User: The target is a cupin domain-containing protein from Lactobacillaceae.

Target sequence: MNITEPKSQFGLGQKITNNPYYNGTIWTHEIPNFEYPMIASSITFSPGVRNNWHSQPSARILMVTDGEGWYQEQGKAAKHLTVGDIVKVPAGVKYWHGATKDSYFTHLILEDWSNSKPIWSDPVSDAEYNLLS

Starting nanobody: QVQLVESGGGLVQPRGSLRLSCAASGFTLPIRYMSWYRQAPGKEREMVSTILTRYDKPNYSDSVKGRFTISRDNAKNTVYLHMNSLKPEDTAVYYCNAYQFGEEPWGQGTQVTVSS

Co-folded model of the target and the binder:
Amino acid sequence: MNITEPKSQFGLGQKITNNPYYNGTIWTHEIPNFEYPMIASSITFSPGVRNNWHSQPSARILMVTDGEGWYQEQGKAAKHLTVGDIVKVPAGVKYWHGATKDSYFTHLILEDWSNSKPIWSDPVSDAEYNLLS
Amino acid sequence: QVQLVESGGGLVQPRGSLRLSCAASGFTLPIRYMSWYRQAPGKEREMVSTILTRYDKPNYSDSVKGRFTISRDNAKNTVYLHMNSLKPEDTAVYYCNAYQFGEEPWGQGTQVTVSS
Repeated sequence: MNITEPKSQFGLGQKITNNPYYNGTIWTHEIPNFEYPMIASSITFSPGVRNNWHSQPSARILMVTDGEGWYQEQGKAAKHLTVGDIVKVPAGVKYWHGATKDSYFTHLILEDWSNSKPIWSDPVSDAEYNLLS
Repeated sequence: QVQLVESGGGLVQPRGSLRLSCAASGFTLPIRYMSWYRQAPGKEREMVSTILTRYDKPNYSDSVKGRFTISRDNAKNTVYLHMNSLKPEDTAVYYCNAYQFGEEPWGQGTQVTVSS
């Protein structure tokens, strides 16, 4: 279901408007009380906003909590994401994700802090993104 | 605005020691990693040492392991690079770098010169 404003049941957190690896406004909130090496965050994307292609050395888990988004691994078709969807991103796999053009998009992310630094690559162009429905 | 300010560079004799400092300010999110990189003239910038700030877990390149120590002030967003047994090949501009969610700011660098 589309949402027309940013929201997160876990807290919206810090607004970020000038990140070089995202093409628009996002919010991020680190969820407290996880033990080493686990970290969890709530991330909210504005409509049409997505990150660049990237990978990281450890697996991540994304859990959709609000709105609608896209997830795409390199060489595979994009998957449309809705509330309740869970994506396991394998270690070393190049991917991107973000909001649909008509909705804000919020997900939790679980990751291994000790080995979580991403390797960033190219933006997802408007041409590629606009081919998604 | 996020800022990283390096200090402590200078001219030192072989087998000497220096301590570099990097003070971070303006961060509104937890910093995940703080790192030292260096770049000698005509060479690519290379990682020297990284520390996972939440857990104080250091890592080192092979070229400095056993000679350099990265540490962090427990009360501040400041990291240090303690450089011992310095060699002429350690001569470079040393840069501080931090990573927080989606941002990777850099400092302006501090020159370290080890005389031959």

Reply: All structures and binding effects discussed here come from computation, and none is an experimental result.

User: Numbering the nanobody sequentially, what does proline in place of its Gly102, in CDR3, do?

Reply: Gly102 has no contacts to go by, because the starting design cannot be placed reliably on the target. The mutation is predicted to be harmful, and the placement stays uncertain. Proline may restrict the loop's backbone too much.

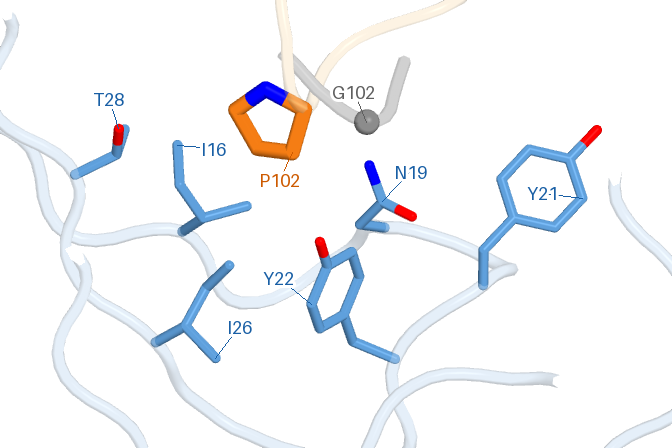
Proline in place of Gly102 near target Ile16, Asn19 and Tyr21, with the old side chain gray, the new one orange and target residues blue. Only one of the repeated predictions is pictured each time, with dashes for its possible hydrogen bonds; the text counts only contacts that most of the models share.

User: What about phenylalanine in place of the binder's Leu52, in CDR2?

Reply: The leucine's partners are likewise unknown. The swap is predicted to be neutral, and the larger hydrophobic side chain brings no settled binding mode.

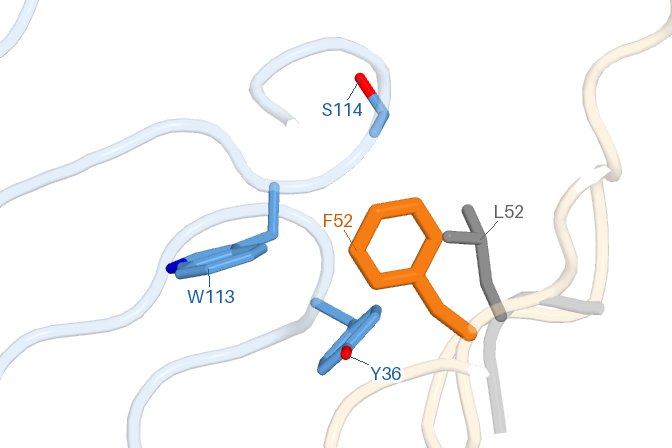
Phenylalanine in place of Leu52, with target Tyr36, Trp113 and Ser114.

User: And aspartate in place of Tyr33, in CDR1, together with phenylalanine in place of Tyr55, in CDR2?

Reply: Neither binder tyrosine has a dependable contact. Predicted affinity is about unchanged, and the position on the target remains unresolved.

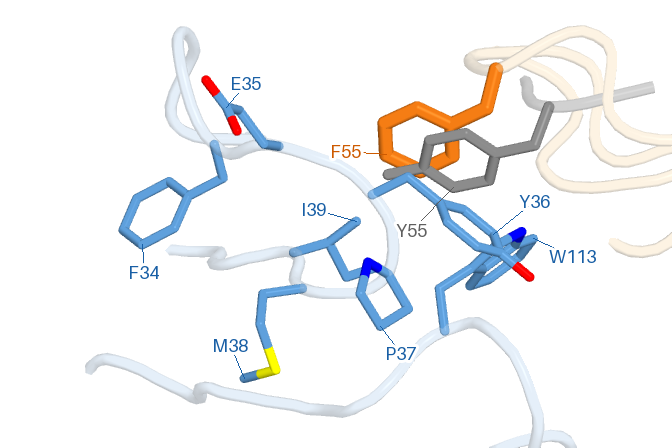
Phenylalanine in place of Tyr55, with target Phe34, Tyr36 and Trp113.

User: How does histidine in place of the binder's Tyr33 fare?

Reply: Again, the tyrosine has no known partner. This mutant underperforms the starting design in silico, and with no trustworthy arrangement, contacts cannot say why.

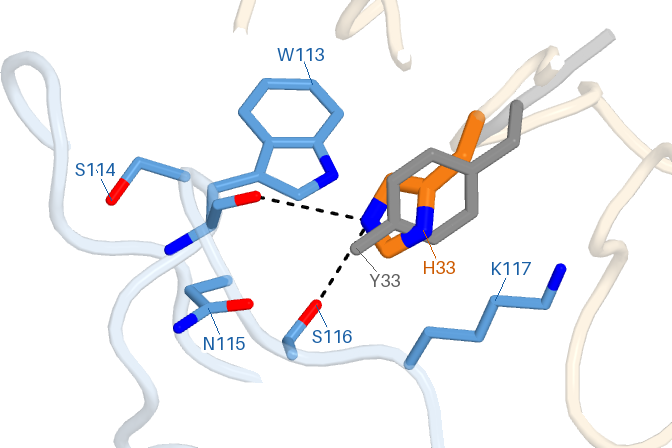
Histidine in place of Tyr33, with target Trp113, Asn115 and Lys117.

User: Suppose the binder has threonine in place of Tyr33 and leucine in place of Gly102?

Reply: Neither original residue can be assigned a contact. Together the mutations are predicted to be harmless, though the nanobody still finds no definite site.

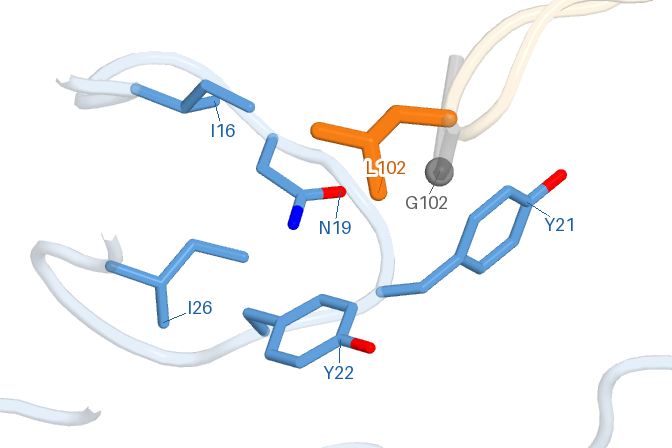
Leucine in place of Gly102, with target Ile16, Asn19 and Tyr21.

User: What about valine in place of the binder's Tyr55?

Reply: What this tyrosine touches is still unclear. The mutation is predicted to be neutral and leaves the placement uncertain, suggesting the ring contributes little here.

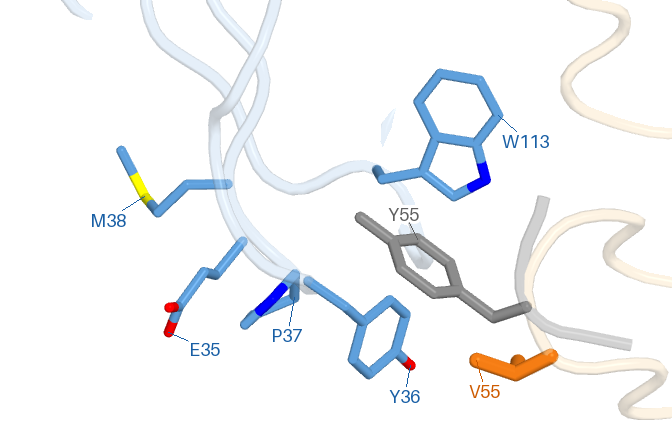
Valine in place of Tyr55, with target Glu35, Tyr36 and Trp113.

User: And isoleucine in place of the binder's Arg54, in CDR2?

Reply: The arginine has no established partner. Predicted affinity is lower. Losing a long, charged side chain may matter, but the structure is too uncertain to tell.

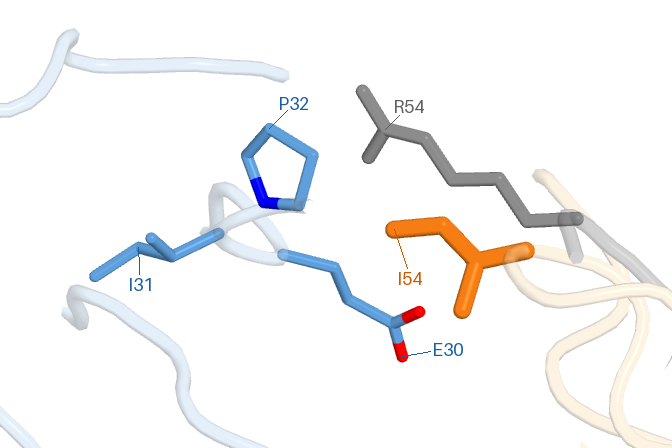
Isoleucine in place of Arg54, with the old binder overlaid on the new pose and target Glu30, Ile31 and Pro32.

User: What does isoleucine in place of the binder's Lys57, also in CDR2, do?

Reply: The lysine's contacts are undefined too. The change is predicted to be deleterious, with no reliable interface to explain it. The starting sequence remains the best design so far.

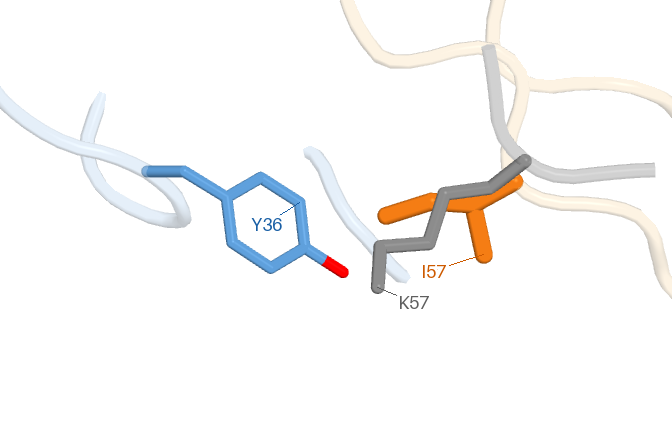
Isoleucine in place of Lys57, with target Tyr36.

User: How about arginine in place of Pro30, in CDR1, with glutamate in place of Leu52?

Reply: Neither binder residue has a dependable contact beforehand. The pair is predicted to stabilize the complex, so this becomes the best design so far. A defined interface appears: Arg30 forms a salt bridge with target Glu30 and lies against target Trp113, while Glu52 hydrogen-bonds to that tryptophan. These complementary partners plausibly anchor the loops, though neither mutation can be credited separately.

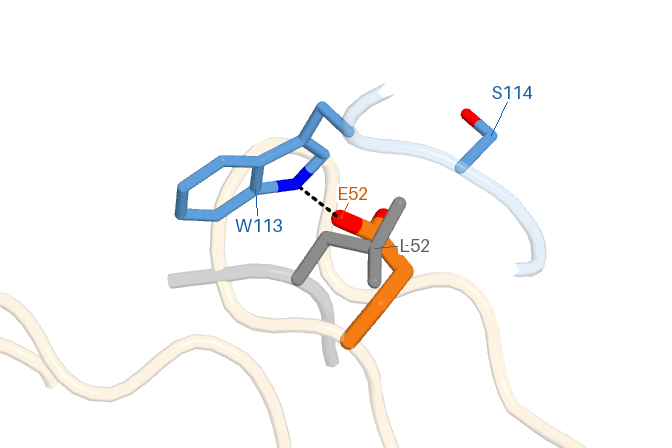
Glutamate in place of Leu52, with target Trp113 and Ser114.

User: Building on that, what about tryptophan in place of the binder's Arg32, in CDR1?

Reply: Arg32 rests against target Ile39 and Trp113 and pairs with the charge of target Glu111. The mutation is predicted to destabilize the complex. Tryptophan keeps only the Trp113 contact, and the nanobody shifts. Some contacts form, including a salt bridge from binder Arg54 to target Glu30. However, binder Arg30 leaves Trp113, and binder Tyr33 and Asn97 lose hydrogen bonds to the target's Asn115 backbone and Lys117, respectively. A bulky, neutral ring probably cannot stand in for the charge facing Glu111.

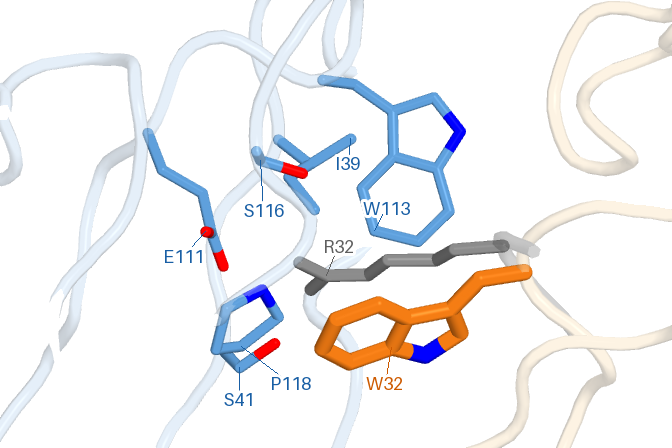
Tryptophan in place of Arg32, with target Ile39, Glu111 and Trp113.

User: And serine in place of the binder's Tyr55?

Reply: In the best design so far, Tyr55 leans on target Tyr36. The mutation is predicted to be harmless but no help, and is not kept. Serine makes no lasting contact. Binder Glu52 settles against target Trp113 and Ser114, while binder Arg30 comes away from Trp113. The contact between the tyrosines seems dispensable.

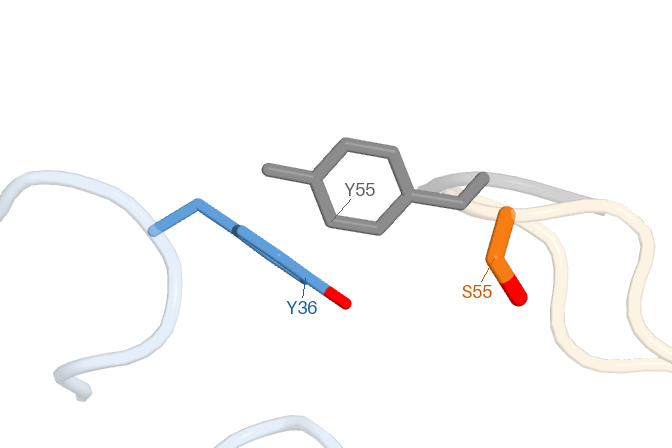
Serine in place of Tyr55, with target Tyr36.

User: What if serine in place of Tyr55 comes with serine in place of Gln100, in CDR3?

Reply: Binder Tyr55 has that Tyr36 contact, while Gln100 has no consistent partner. This mutant outperforms the best design so far in silico, and both serines carry forward. Ser55 only grazes target Tyr36, Ser100 makes no persistent contact, and binder Glu52 gains packing against target Trp113. Since Ser55 alone is neutral, Ser100 appears to matter, by itself or in combination. The contacts do not explain how.

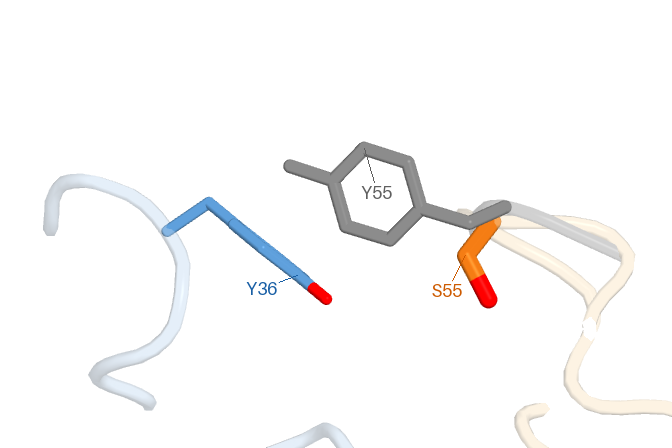
Serine in place of Tyr55 in the double mutant, with target Tyr36.

User: What about tyrosine in place of Arg32, plus valine in place of Thr53, in CDR2?

Reply: Binder Arg32 touches target Ile39 and Trp113, forms a salt bridge with Glu111 and hydrogen-bonds to Ser116. Binder Thr53 just brushes Trp113. Predicted affinity is lower for this pair, so it is dropped. Tyr32 keeps the Ile39 and Trp113 contacts and adds packing and a hydrogen bond with target Glu30, but loses Glu111 and Ser116. Val53 has no stable partner. As with tryptophan, the missing salt bridge is a likely cause, although valine may share the blame.

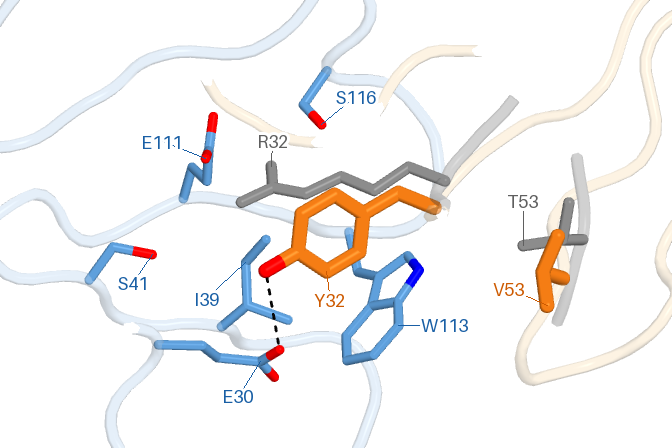
Tyrosine in place of Arg32 and valine in place of Thr53, with target Glu30, Ile39, Glu111 and Trp113.

User: How does serine in place of the binder's Phe101, in CDR3, fare?

Reply: The phenylalanine sits against target Ile43, Arg60 and Ile109. The mutation is predicted to be beneficial and joins the best design so far. Those contacts give way to a hydrogen bond from the Ser101 backbone to target Thr28. Binder Arg30 gains packing against target Glu30, and binder Arg32 lies against target Glu111 and hydrogen-bonds to the Asp112 backbone. Binder Glu52 loses its hydrogen bond to target Trp113. A smaller side chain may let the loops sit closer.

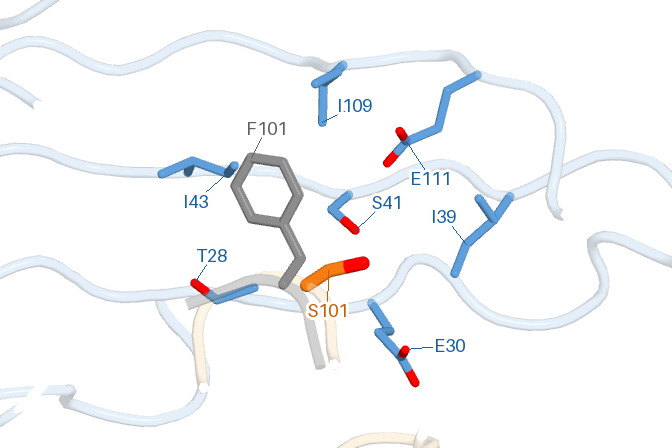
Serine in place of Phe101, with target Thr28, Ser41, Ile43 and Glu111.

User: And threonine in place of the binder's Glu103, in CDR3?

Reply: Glu103 lies against target Ile16. The change is predicted to be helpful and is kept. Threonine holds the same contact, while new hydrogen bonds run from the backbone of binder Val2 to target Asn18, and from those of binder Gly26 and Thr28 to target Gln14. Binder Arg32 loses its bond to the target's Asp112 backbone, and binder Glu52 parts from target Ser114. A short, uncharged side chain probably suits the isoleucine better and may let the nearby backbone approach.

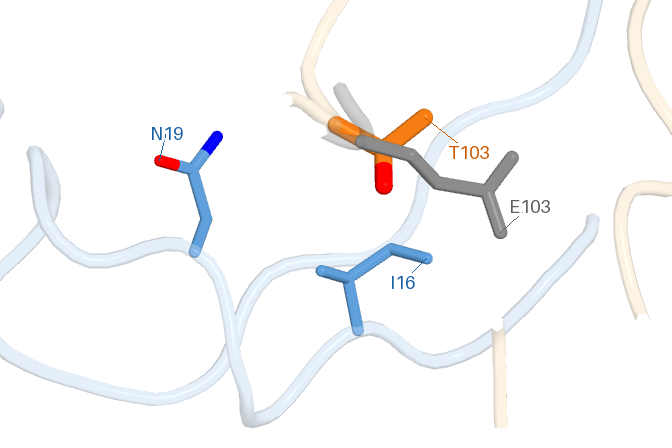
Threonine in place of Glu103, with target Ile16 and Asn19.

User: Which design comes out best overall?

Reply: That last mutant, carrying Arg30, Glu52, Ser55, Ser100, Ser101 and Thr103. It far outperforms the starting design in silico, and its interface is predicted with confidence.

Final nanobody: QVQLVESGGGLVQPRGSLRLSCAASGFTLRIRYMSWYRQAPGKEREMVSTIETRSDKPNYSDSVKGRFTISRDNAKNTVYLHMNSLKPEDTAVYYCNAYSSGTEPWGQGTQVTVSS

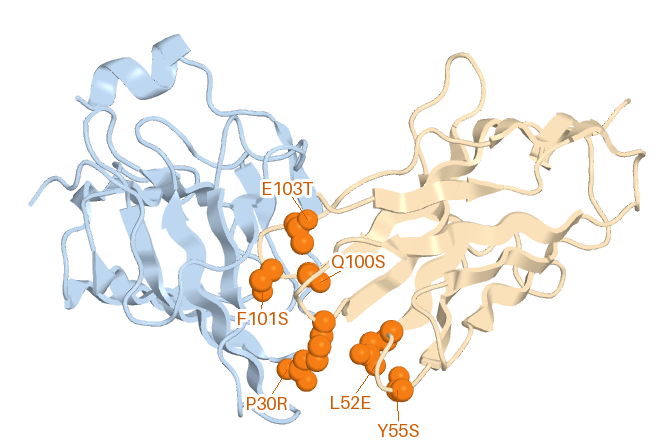
The whole final complex, with the target pale blue, the binder pale orange and side chains that differ from the start as orange spheres.

User: What does this target want from a binder?

Reply: The predictions favor arginines at binder positions 30 and 32, whose charges meet target Glu30 and Glu111 while their long side chains lie against Trp113. Binder Glu52 and Arg54 also gather around that tryptophan, with Glu52 supplying a hydrogen bond.

In CDR3, they favor a small polar residue at 101, where serine ends up hydrogen-bonding to target Ser41 and Glu111, and a short, uncharged one at 103, beside target Ile16. Serine is also favored at 100, at least alongside Ser55, for unclear reasons.

Unchanged binder residues complete the modelled interface. Tyr33, Asn97, Tyr99 and Glu104 surround target Lys117, with Glu104 forming a salt bridge. Tyr99 hydrogen-bonds to target Arg60, Trp106 to target Tyr21, and Thr28 to target Gln14.

The predictions argue against aromatic rings at binder position 32 and phenylalanine at 101. Proline at 102, histidine at 33 and isoleucine at 54 or 57 are also disfavored, though only in designs whose placement is uncertain.